# Refining a minibinder against a DUF411 protein

The target is a DUF411 domain-containing protein from Gemmatimonadetes. Its binding site combines loops and helical segments, with nonpolar, polar and charged side chains. The binder is a helical miniprotein of 82 residues.

Target sequence: MGVGLAPLGLALLVGGCAPEAAGESGGAAATPSMAMVDATLAATIAETPTITVYKSPTCGCCALWVDHMREAGFELDVLDMDDADLIRVKLDAGVPLQMQTCHTALVGDYVFEGHIPADVIARFLAEKPAAHGLAVPGMPIGSPGMEFGDRVDPYDVIEFDAAGNLSVYESR

Starting binder: MLEEIKKKVKKNKNPDHAEADEIFKILEEIADEHLDDEEIIFKILDILKLMELSKDKEIMFDAGILYDRIRRKWLEYVEENQ

This is the structural model for those sequences.
């Protein structure tokens, strides 16, 4: 009972000590060349097993996203299904409800939900993170498969884990 | 009412944007009032799938976006009311 609430690690919640990143932006000097990044992504794409894509047969933007992925070099197998089966696939794959959108892609143990850029998927797969997957919810105009003239609405690619915890992986 | 909207969508090969937007508004209003009725929700989703076949890219995208939004609202409703 005498355990002081000295888990005053709560003092760590006082943001006064967190500004160390304020002055430091110089770490970019170690960034690999674009040629090396391109070669790494191309190798990752070539080694990726066939991605299974689940969508509604009427989803035109899903089909355009499939085209985008194939143009990047991915192999895809497309499975059209009705609404009830598609909802079940998303639930079984562990896609968080707030992330669910038009199509679901599976490869290995990873889940990719929605209109994610192919280069982002390639980088994610090359990293082999412990995360469960990526999502782009809401079908943002200008995302791959959602191109409409010159309009581009900003969006985040969201990383999620098996417990459904979300974080921003990349912003576009 | 939903059957009449479905027939209109099937017969209107060249809807203008004002007509499509009015249909979208009506469908979302009905969905919001009937989240407890799975049959109504799936009828609405079926109509939106027909509108997704539009050759007009904006209507196709708007239909898909509304489909996704209504489906998500319904799933959240079901989860909250179990």
């Amino acid at each position: 009972m005498g355990v002081g609430l000295a888990p005053l690690g709560l003092a760590l919640l006082v943001g006064g000590c967190a500004p160390e990143a304020a002055g430091e932006s110089g770490g970019a000097a170690a960034t690999p060349s674009m040629a090396m990044v391109d070669a790494t992504l191309a190798a990752t794409i070539a080694e990726t097993p066939t991605i299974t894509v689940y969508k509604s047969p009427t989803c035109g933007c899903c089909a355009l996203w499939v085209d985008h992925m194939r143009e990047a070099g991915f192999e895809l197998d497309v499975l059209d299904m009705d609404d009830a089966d598609l909802i079940r696939v998303k639930l079984d794959a562990g896609v968080p409800l707030q992330m669910q959108t038009c199509h679901t892609a599976l490869v290995g143990d990873y889940v990719f939900e929605g209109h994610i850029p192919a280069d982002v998927i390639a980088r994610f797969l090359a990293e082999k993170p412990a995360a469960h997957g990526l999502a782009v919810p809401g079908m943002p105009i200008g995302s791959p498969g959602m191109e409409f003239g010159d309009r581009v609405d900003p969006y985040d690619v969201i990383e999620f884990d098996a417990a459904g915890n979300l974080s921003v992986y990349e912003s576009r | 009412m939903l059957e009449e909207i479905k027939k209109k969508v099937k017969k209107n090969k060249n809807p203008d944007h004002a007509e499509a937007d009015e249909i979208f508004k009506i469908l979302e209003e009905i969905a919001d009032e009937h989240l407890d009725d799975e049959e109504i929700i799936f009828k609405i989703l079926d109509i939106l799938k027909l509108m997704e076949l539009s050759k007009d890219k904006e209507i196709m995208f708007d239909a898909g976006i509304l489909y996704d939004r209504i489906r998500r609202k319904w799933l959240e409703y079901v989860e909250e009311n179990q």

Every structure and outcome here comes from computation, not experiment. Each trial swaps one or two binder residues and is compared with the working design, meaning the best so far. Initially, that is the starting binder, which meets the target through helices 3 and 4.

## Trial 1: M60L

Binder Met60, on helix 4, rests against target Gly60. What does a swap to leucine do?

Result: It is expected to hurt and is dropped. The variant cannot be placed reliably, but leucine's branched tip may fit this exposed patch of backbone less well than flexible methionine.

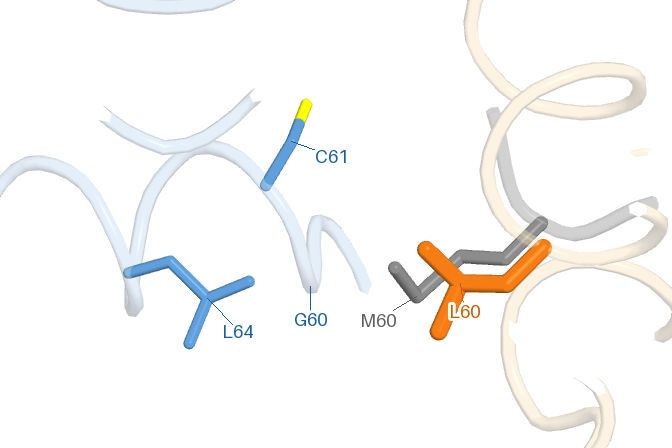
M60L near target Gly60, Cys61 and Leu64, with the old side chain gray, the new one orange and target residues blue. Dashes in these pictures mark polar contacts in a single prediction; the text counts only contacts that most of the models share.

## Trial 2: F61V and G64F

On helix 4, Phe61 nestles among target Cys61, Met146 and Phe148, while Gly64 grazes target Met139. What if the first shrinks and the second grows?

Result: The pair is far inferior by the score, with no dependable pose. Valine may leave a gap, phenylalanine may crowd the target, or both.

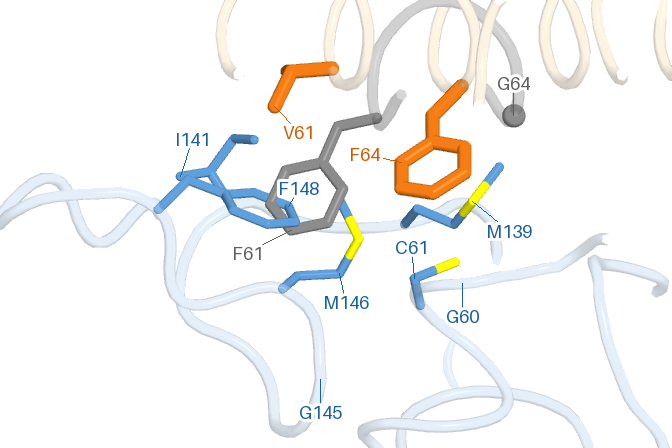
F61V and G64F, with target Cys61, Met139, Met146 and Phe148.

## Trial 3: R72W

Arg72, on helix 4, hydrogen-bonds to the backbone of target Gln100. How does tryptophan compare?

Result: The swap is predicted to diminish binding. Trp72 bonds instead to the backbone of target Leu97 and lies against that residue and Gln98. Elsewhere, binder Arg71 gains a backbone bond to target Thr101, and Glu52 loses its bond to target Thr58. The new contacts apparently do not repay those lost.

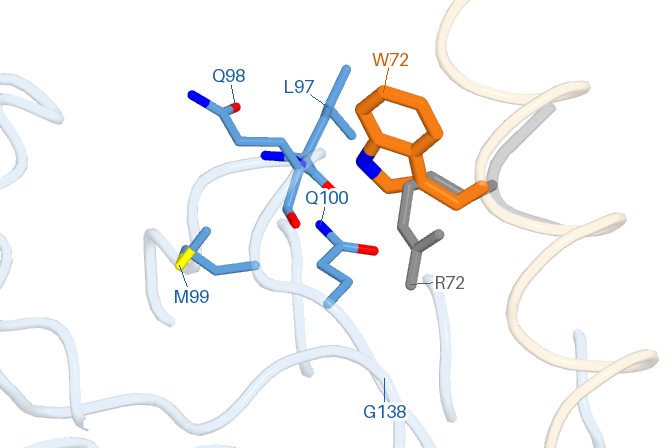
R72W beside target Leu97, Gln98 and Gln100.

## Trial 4: G64W

Binder Gly64 makes only glancing contact with target Met139. What happens with tryptophan here as the sole swap?

Result: It is computed to be highly unfavorable, and no reliable complex emerges. Helix 4 probably passes too close to the target to admit so large a ring.

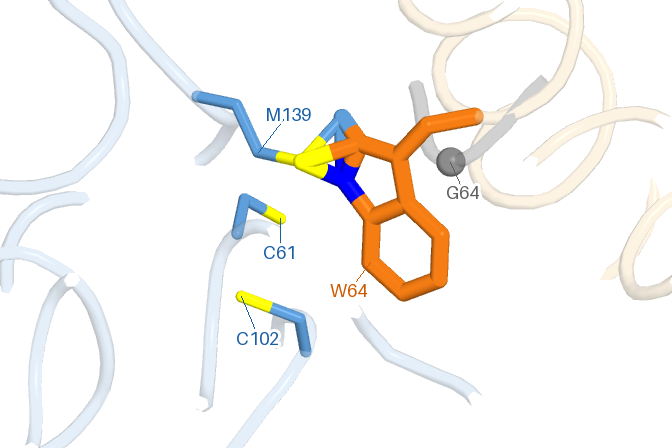
G64W with target Cys61, Cys102 and Met139.

## Trial 5: G64Y

Tyrosine is smaller than tryptophan and ends in a hydroxyl. How does it fare in place of Gly64, next to target Met139?

Result: It is expected to hurt greatly, again leaving the pose uncertain. All three aromatic replacements have now fared badly, two of them alone, which suggests a lack of room.

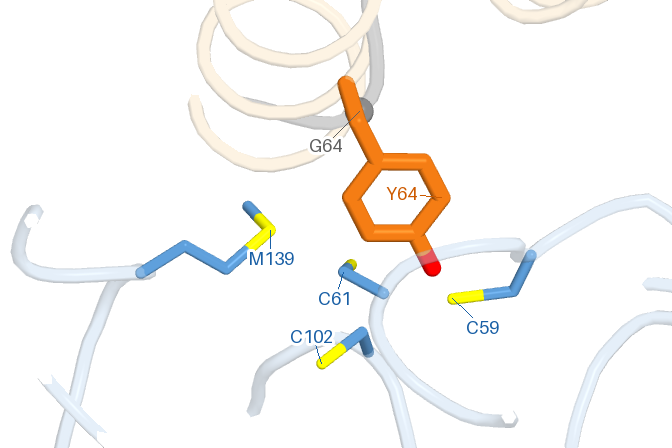
G64Y with target Cys59, Cys61, Cys102 and Met139.

## Trial 6: E58K and L75Y

Near opposite ends of helix 4, Glu58 touches target Phe148 and Leu75 touches target Leu97. What follows from reversing a charge and adding a ring?

Result: The score is essentially unchanged, so the working design stays. Lys58 still meets target Phe148, suggesting that this contact relies on the side chain's carbons more than its charge. Tyr75 shifts to target Ile87, and binder Glu79 leaves target Leu97.

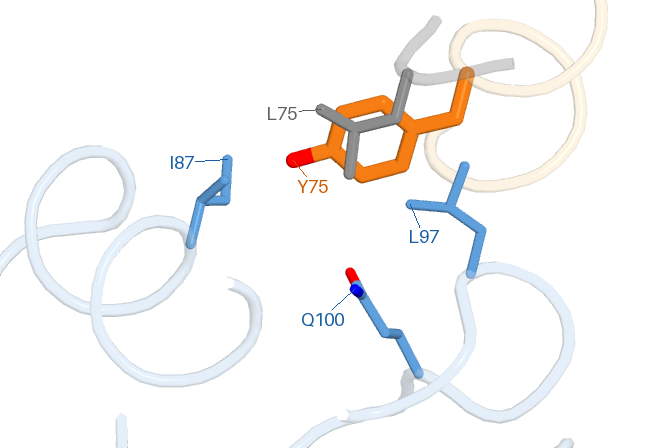
L75Y among target Ile87, Leu97 and Gln100.

## Trial 7: R71Y and R72N

Arg71, on helix 4, hydrogen-bonds to target Gln100 and lies against the similarly charged target Lys90. Arg72 bonds to that glutamine's backbone. What if both arginines become neutral residues?

Result: Predicted binding is about level, and neither swap is kept. Tyr71 meets target Ile87, while Asn72 preserves the backbone bond. New packing and reduced repulsion may offset the hydrogen bonds lost at binder positions 71 and 52.

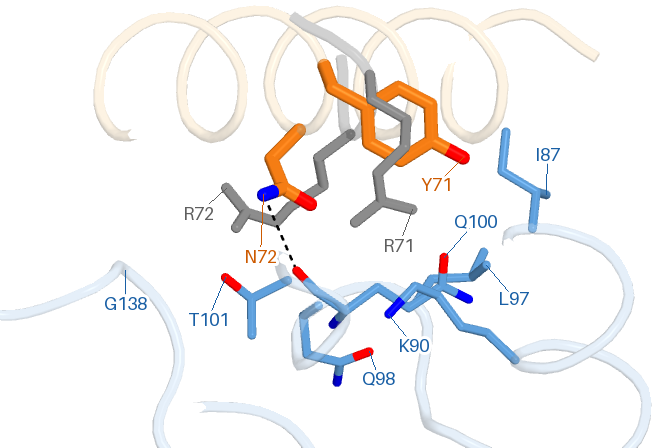
R71Y and R72N near target Ile87, Lys90 and Gln100.

## Trial 8: E52Q

Glu52, on helix 3, forms a hydrogen bond with target Thr58. Does its charge matter?

Result: The swap is computed to be roughly neutral and is not retained. Gln52 makes the same bond, so an amide of similar length seems to serve as well as the acid.

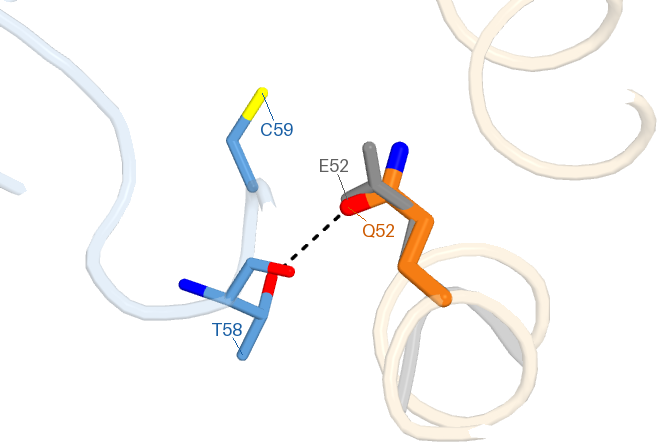
E52Q beside target Thr58 and Cys59.

## Trial 9: K49N and F61R

Lys49, on helix 3, forms a salt bridge with target Asp83, and Phe61 contacts target Cys61, Met146 and Phe148. How do asparagine and arginine fare in their places?

Result: Together they are predicted to diminish binding sharply, and the pose is unresolved. Losing a salt bridge and putting charge among nonpolar groups are both plausible costs.

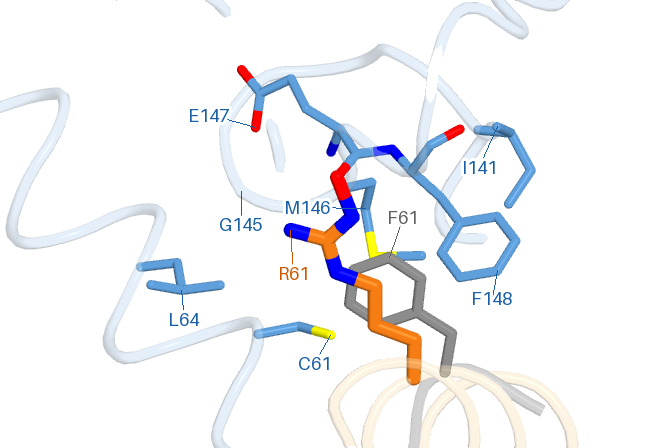
F61R with target Cys61, Met146 and Phe148.

## Trial 10: K57R and I65L

On helix 4, Lys57 bonds to the backbone of target Glu147 and touches neighboring Phe148, while Ile65 sits against target Met139 and Met146. What do two conservative swaps change?

Result: The variant is inferior by the score. Without a trustworthy pose, contacts cannot explain why. Charge and hydrophobicity are preserved, so shape may matter at one or both positions.

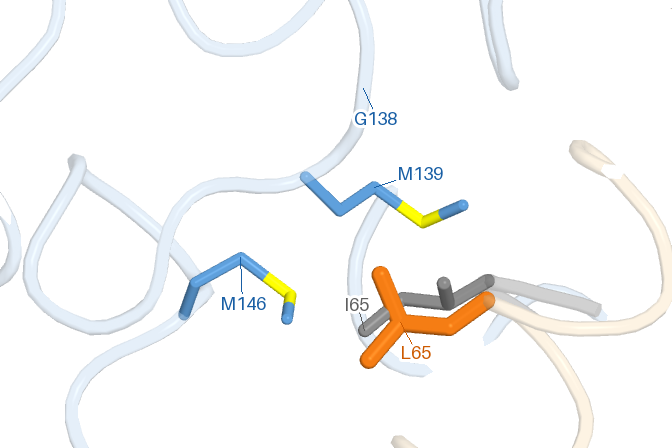
I65L near target Gly138, Met139 and Met146.

## Trial 11: K57M and E79R

Lys57 engages the target's Glu147 backbone and Phe148; Glu79, late in helix 4, touches target Leu97. What if one loses its charge and the other's is reversed?

Result: The pair is expected to hurt. Arg79 still reaches target Leu97, but Met57 only brushes target Leu64 and Glu147. Methionine's side chain cannot supply lysine's hydrogen bond, a plausible cause, although neither swap is tested alone.

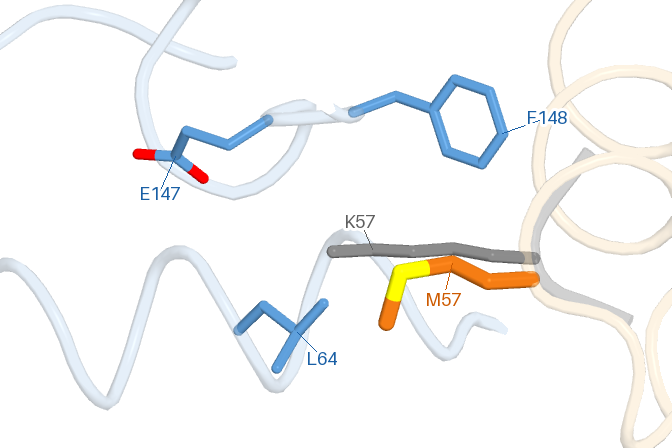
K57M with target Leu64, Glu147 and Phe148.

## Trial 12: Y67K

Tyr67, on helix 4, leans on target Asp83 and hydrogen-bonds to it. How does lysine compare?

Result: The swap is predicted to boost binding greatly and enters the working design. Lys67 forms a salt bridge with target Asp83, while Lys49 gives up its own. Binder Phe42 gains contact with target Asp83 and Ala84, and Arg71 bonds to the backbone of target Thr101. A well-placed positive charge probably complements the aspartate better than a neutral hydroxyl does.

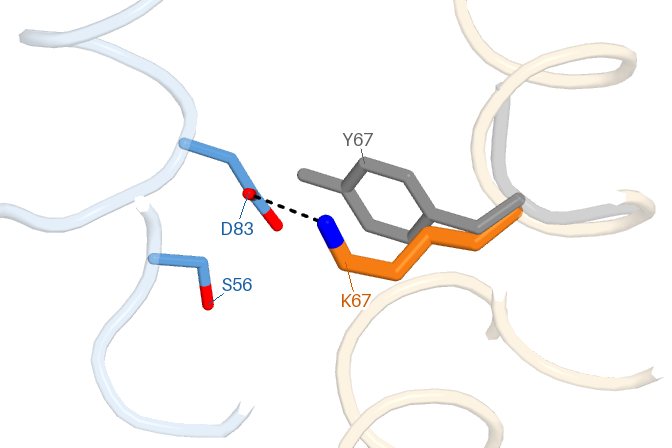
Y67K beside target Ser56 and Asp83.

## Trial 13: L45Q and L75I

In the new working design, Leu45 on helix 3 touches target Asp83, and Leu75 touches target Ile87 and Leu97. What comes of replacing both leucines?

Result: The combination is computed to be unfavorable. Ile75 keeps both partners, but Gln45 scarcely reaches target Asp83 and Phe42 loses its new contacts, although the Lys49 salt bridge returns. Looser packing around the aspartate may be responsible, though isoleucine could also contribute.

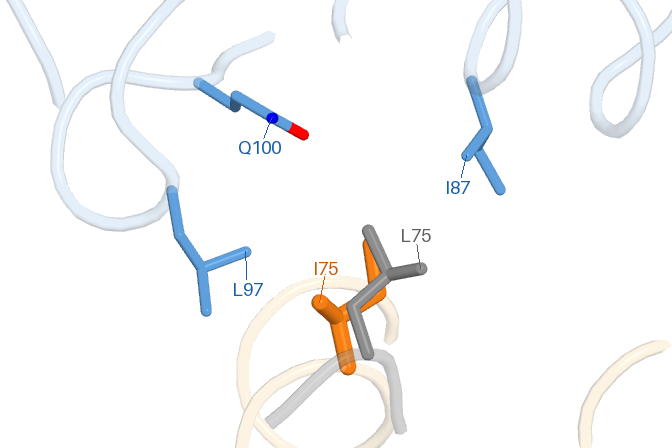
L75I among target Ile87, Leu97 and Gln100.

## Trial 14: L45V and L53A

On helix 3, Leu45 meets target Asp83 and Leu53 meets target Thr58. What happens when both are shortened?

Result: By the score, this variant is far inferior. Val45 hardly touches the aspartate, Ala53 has no consistent partner, and binder Phe42 and Lys49 also lose packing. The regained Lys49 salt bridge does not compensate, suggesting that helix 3 needs side chains with enough reach.

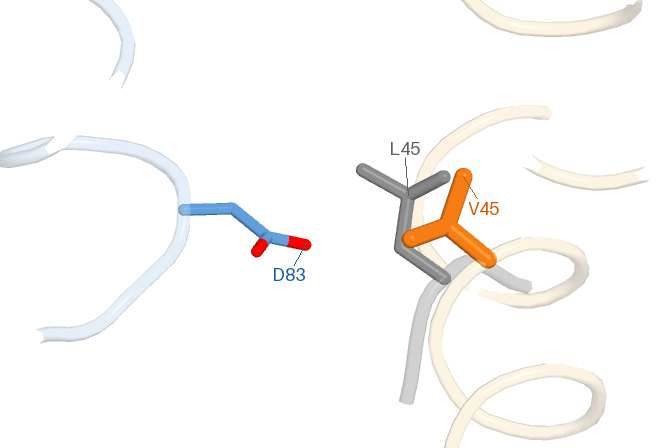
L45V beside target Asp83.

## Trial 15: F61I and W74Y

Phe61 now rests on target Cys61 and Met146, while Trp74, also on helix 4, skims target Ile87. How do isoleucine and tyrosine perform?

Result: They are predicted to diminish binding. Ile61 trades the old partners for target Phe148, and Tyr74 makes no lasting contact. Binder Ile65 also loses target Met139, and Arg72 its backbone bond. A short, branched residue at 61 may not reach far enough, though the second swap clouds that reading.

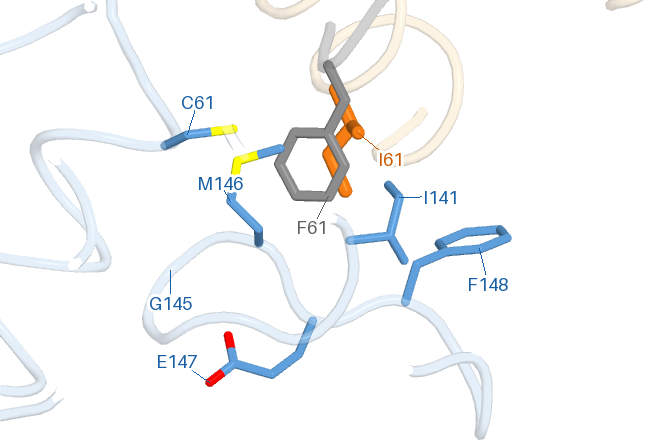
F61I with target Cys61, Met146 and Phe148.

## Trial 16: E52R and E58D

Glu52 lies against target Thr58 and hydrogen-bonds to it; Glu58 contacts target Phe148. What if one becomes long and positive and the other shorter?

Result: The swaps are expected to hurt severely, and no convincing pose is found. Since Gln52 and Lys58 are tolerated in earlier trials, neither acid seems essential. Arginine's bulk or charge, or aspartate's short reach, may be the problem.

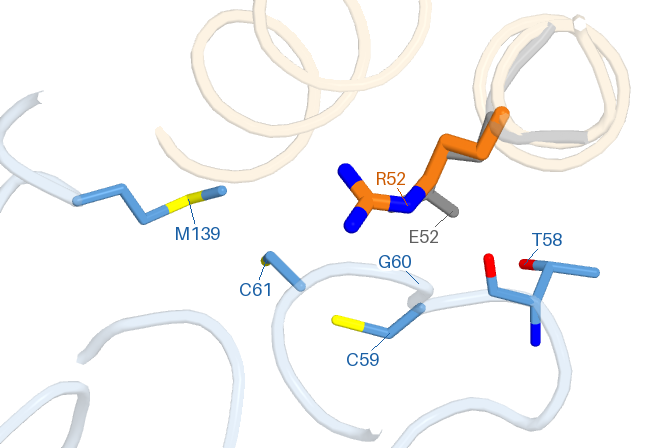
E52R, laid onto the earlier design's pose, near target Thr58, Cys59 and Gly60.

## Trial 17: F61M and R71M

Phe61 touches target Cys61 and Met146. Arg71 now rests on target Ile87 and hydrogen-bonds to target Gln100 and Thr101. What does methionine at both positions do?

Result: The pair is computed to be favorable and joins the working design. Met61 keeps both partners and adds target Phe148. Met71 gives up the hydrogen bonds and lies against target Asp83 and Ile87. The Lys49 salt bridge returns, as does Glu79's contact with target Leu97, while Phe42 loses its packing. Flexible nonpolar chains may conform well to both patches, but neither swap can be credited alone.

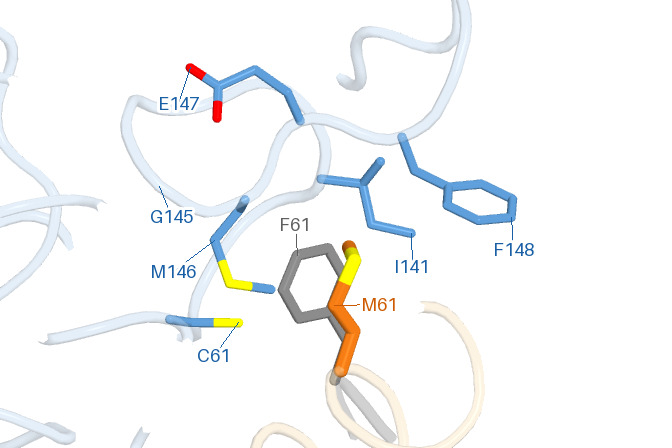
F61M among target Cys61, Met146 and Phe148.

## The final design and the target's preferences

The best design carries Y67K, F61M and R71M. It is far superior to the start by the score, and its interface is modelled with confidence.

Final binder: MLEEIKKKVKKNKNPDHAEADEIFKILEEIADEHLDDEEIIFKILDILKLMELSKDKEIMMDAGILKDRIMRKWLEYVEENQ

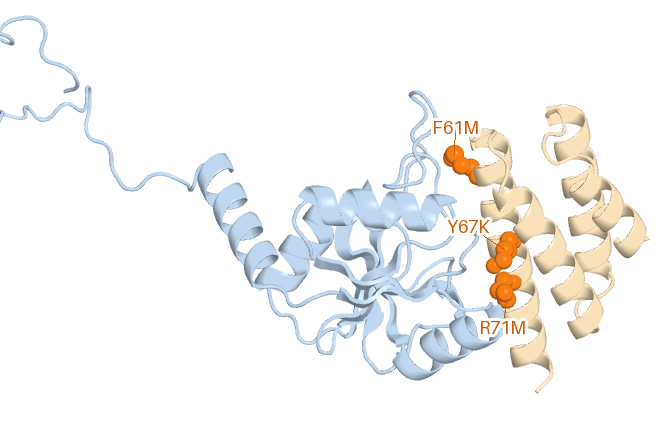
The final complex, with the target pale blue, the binder pale orange and side chains that differ from the start as orange spheres.

The predictions most clearly favor lysine at binder position 67, opposite target Asp83. Along the same helix, they favor nonpolar side chains with reach: Met60 over target Gly60, Met61 among target Cys61, Met146 and Phe148, Ile65 against target Met146, and Met71 and Leu75 beside target Ile87. On helix 3, they support keeping leucines at 45 and 53.

The favored polar contacts are glutamate or glutamine at 52 for target Thr58, lysine at 57 for the backbone of target Glu147, and a donor such as arginine or asparagine at 72 for the backbone of target Gln100.

Single swaps argue for keeping aromatic rings out of position 64, leucine out of 60 and tryptophan out of 72. Paired swaps, with less certainty, warn against short branched or charged residues at 61, arginine at 52, and shortening the side chains at 45, 53 or 58.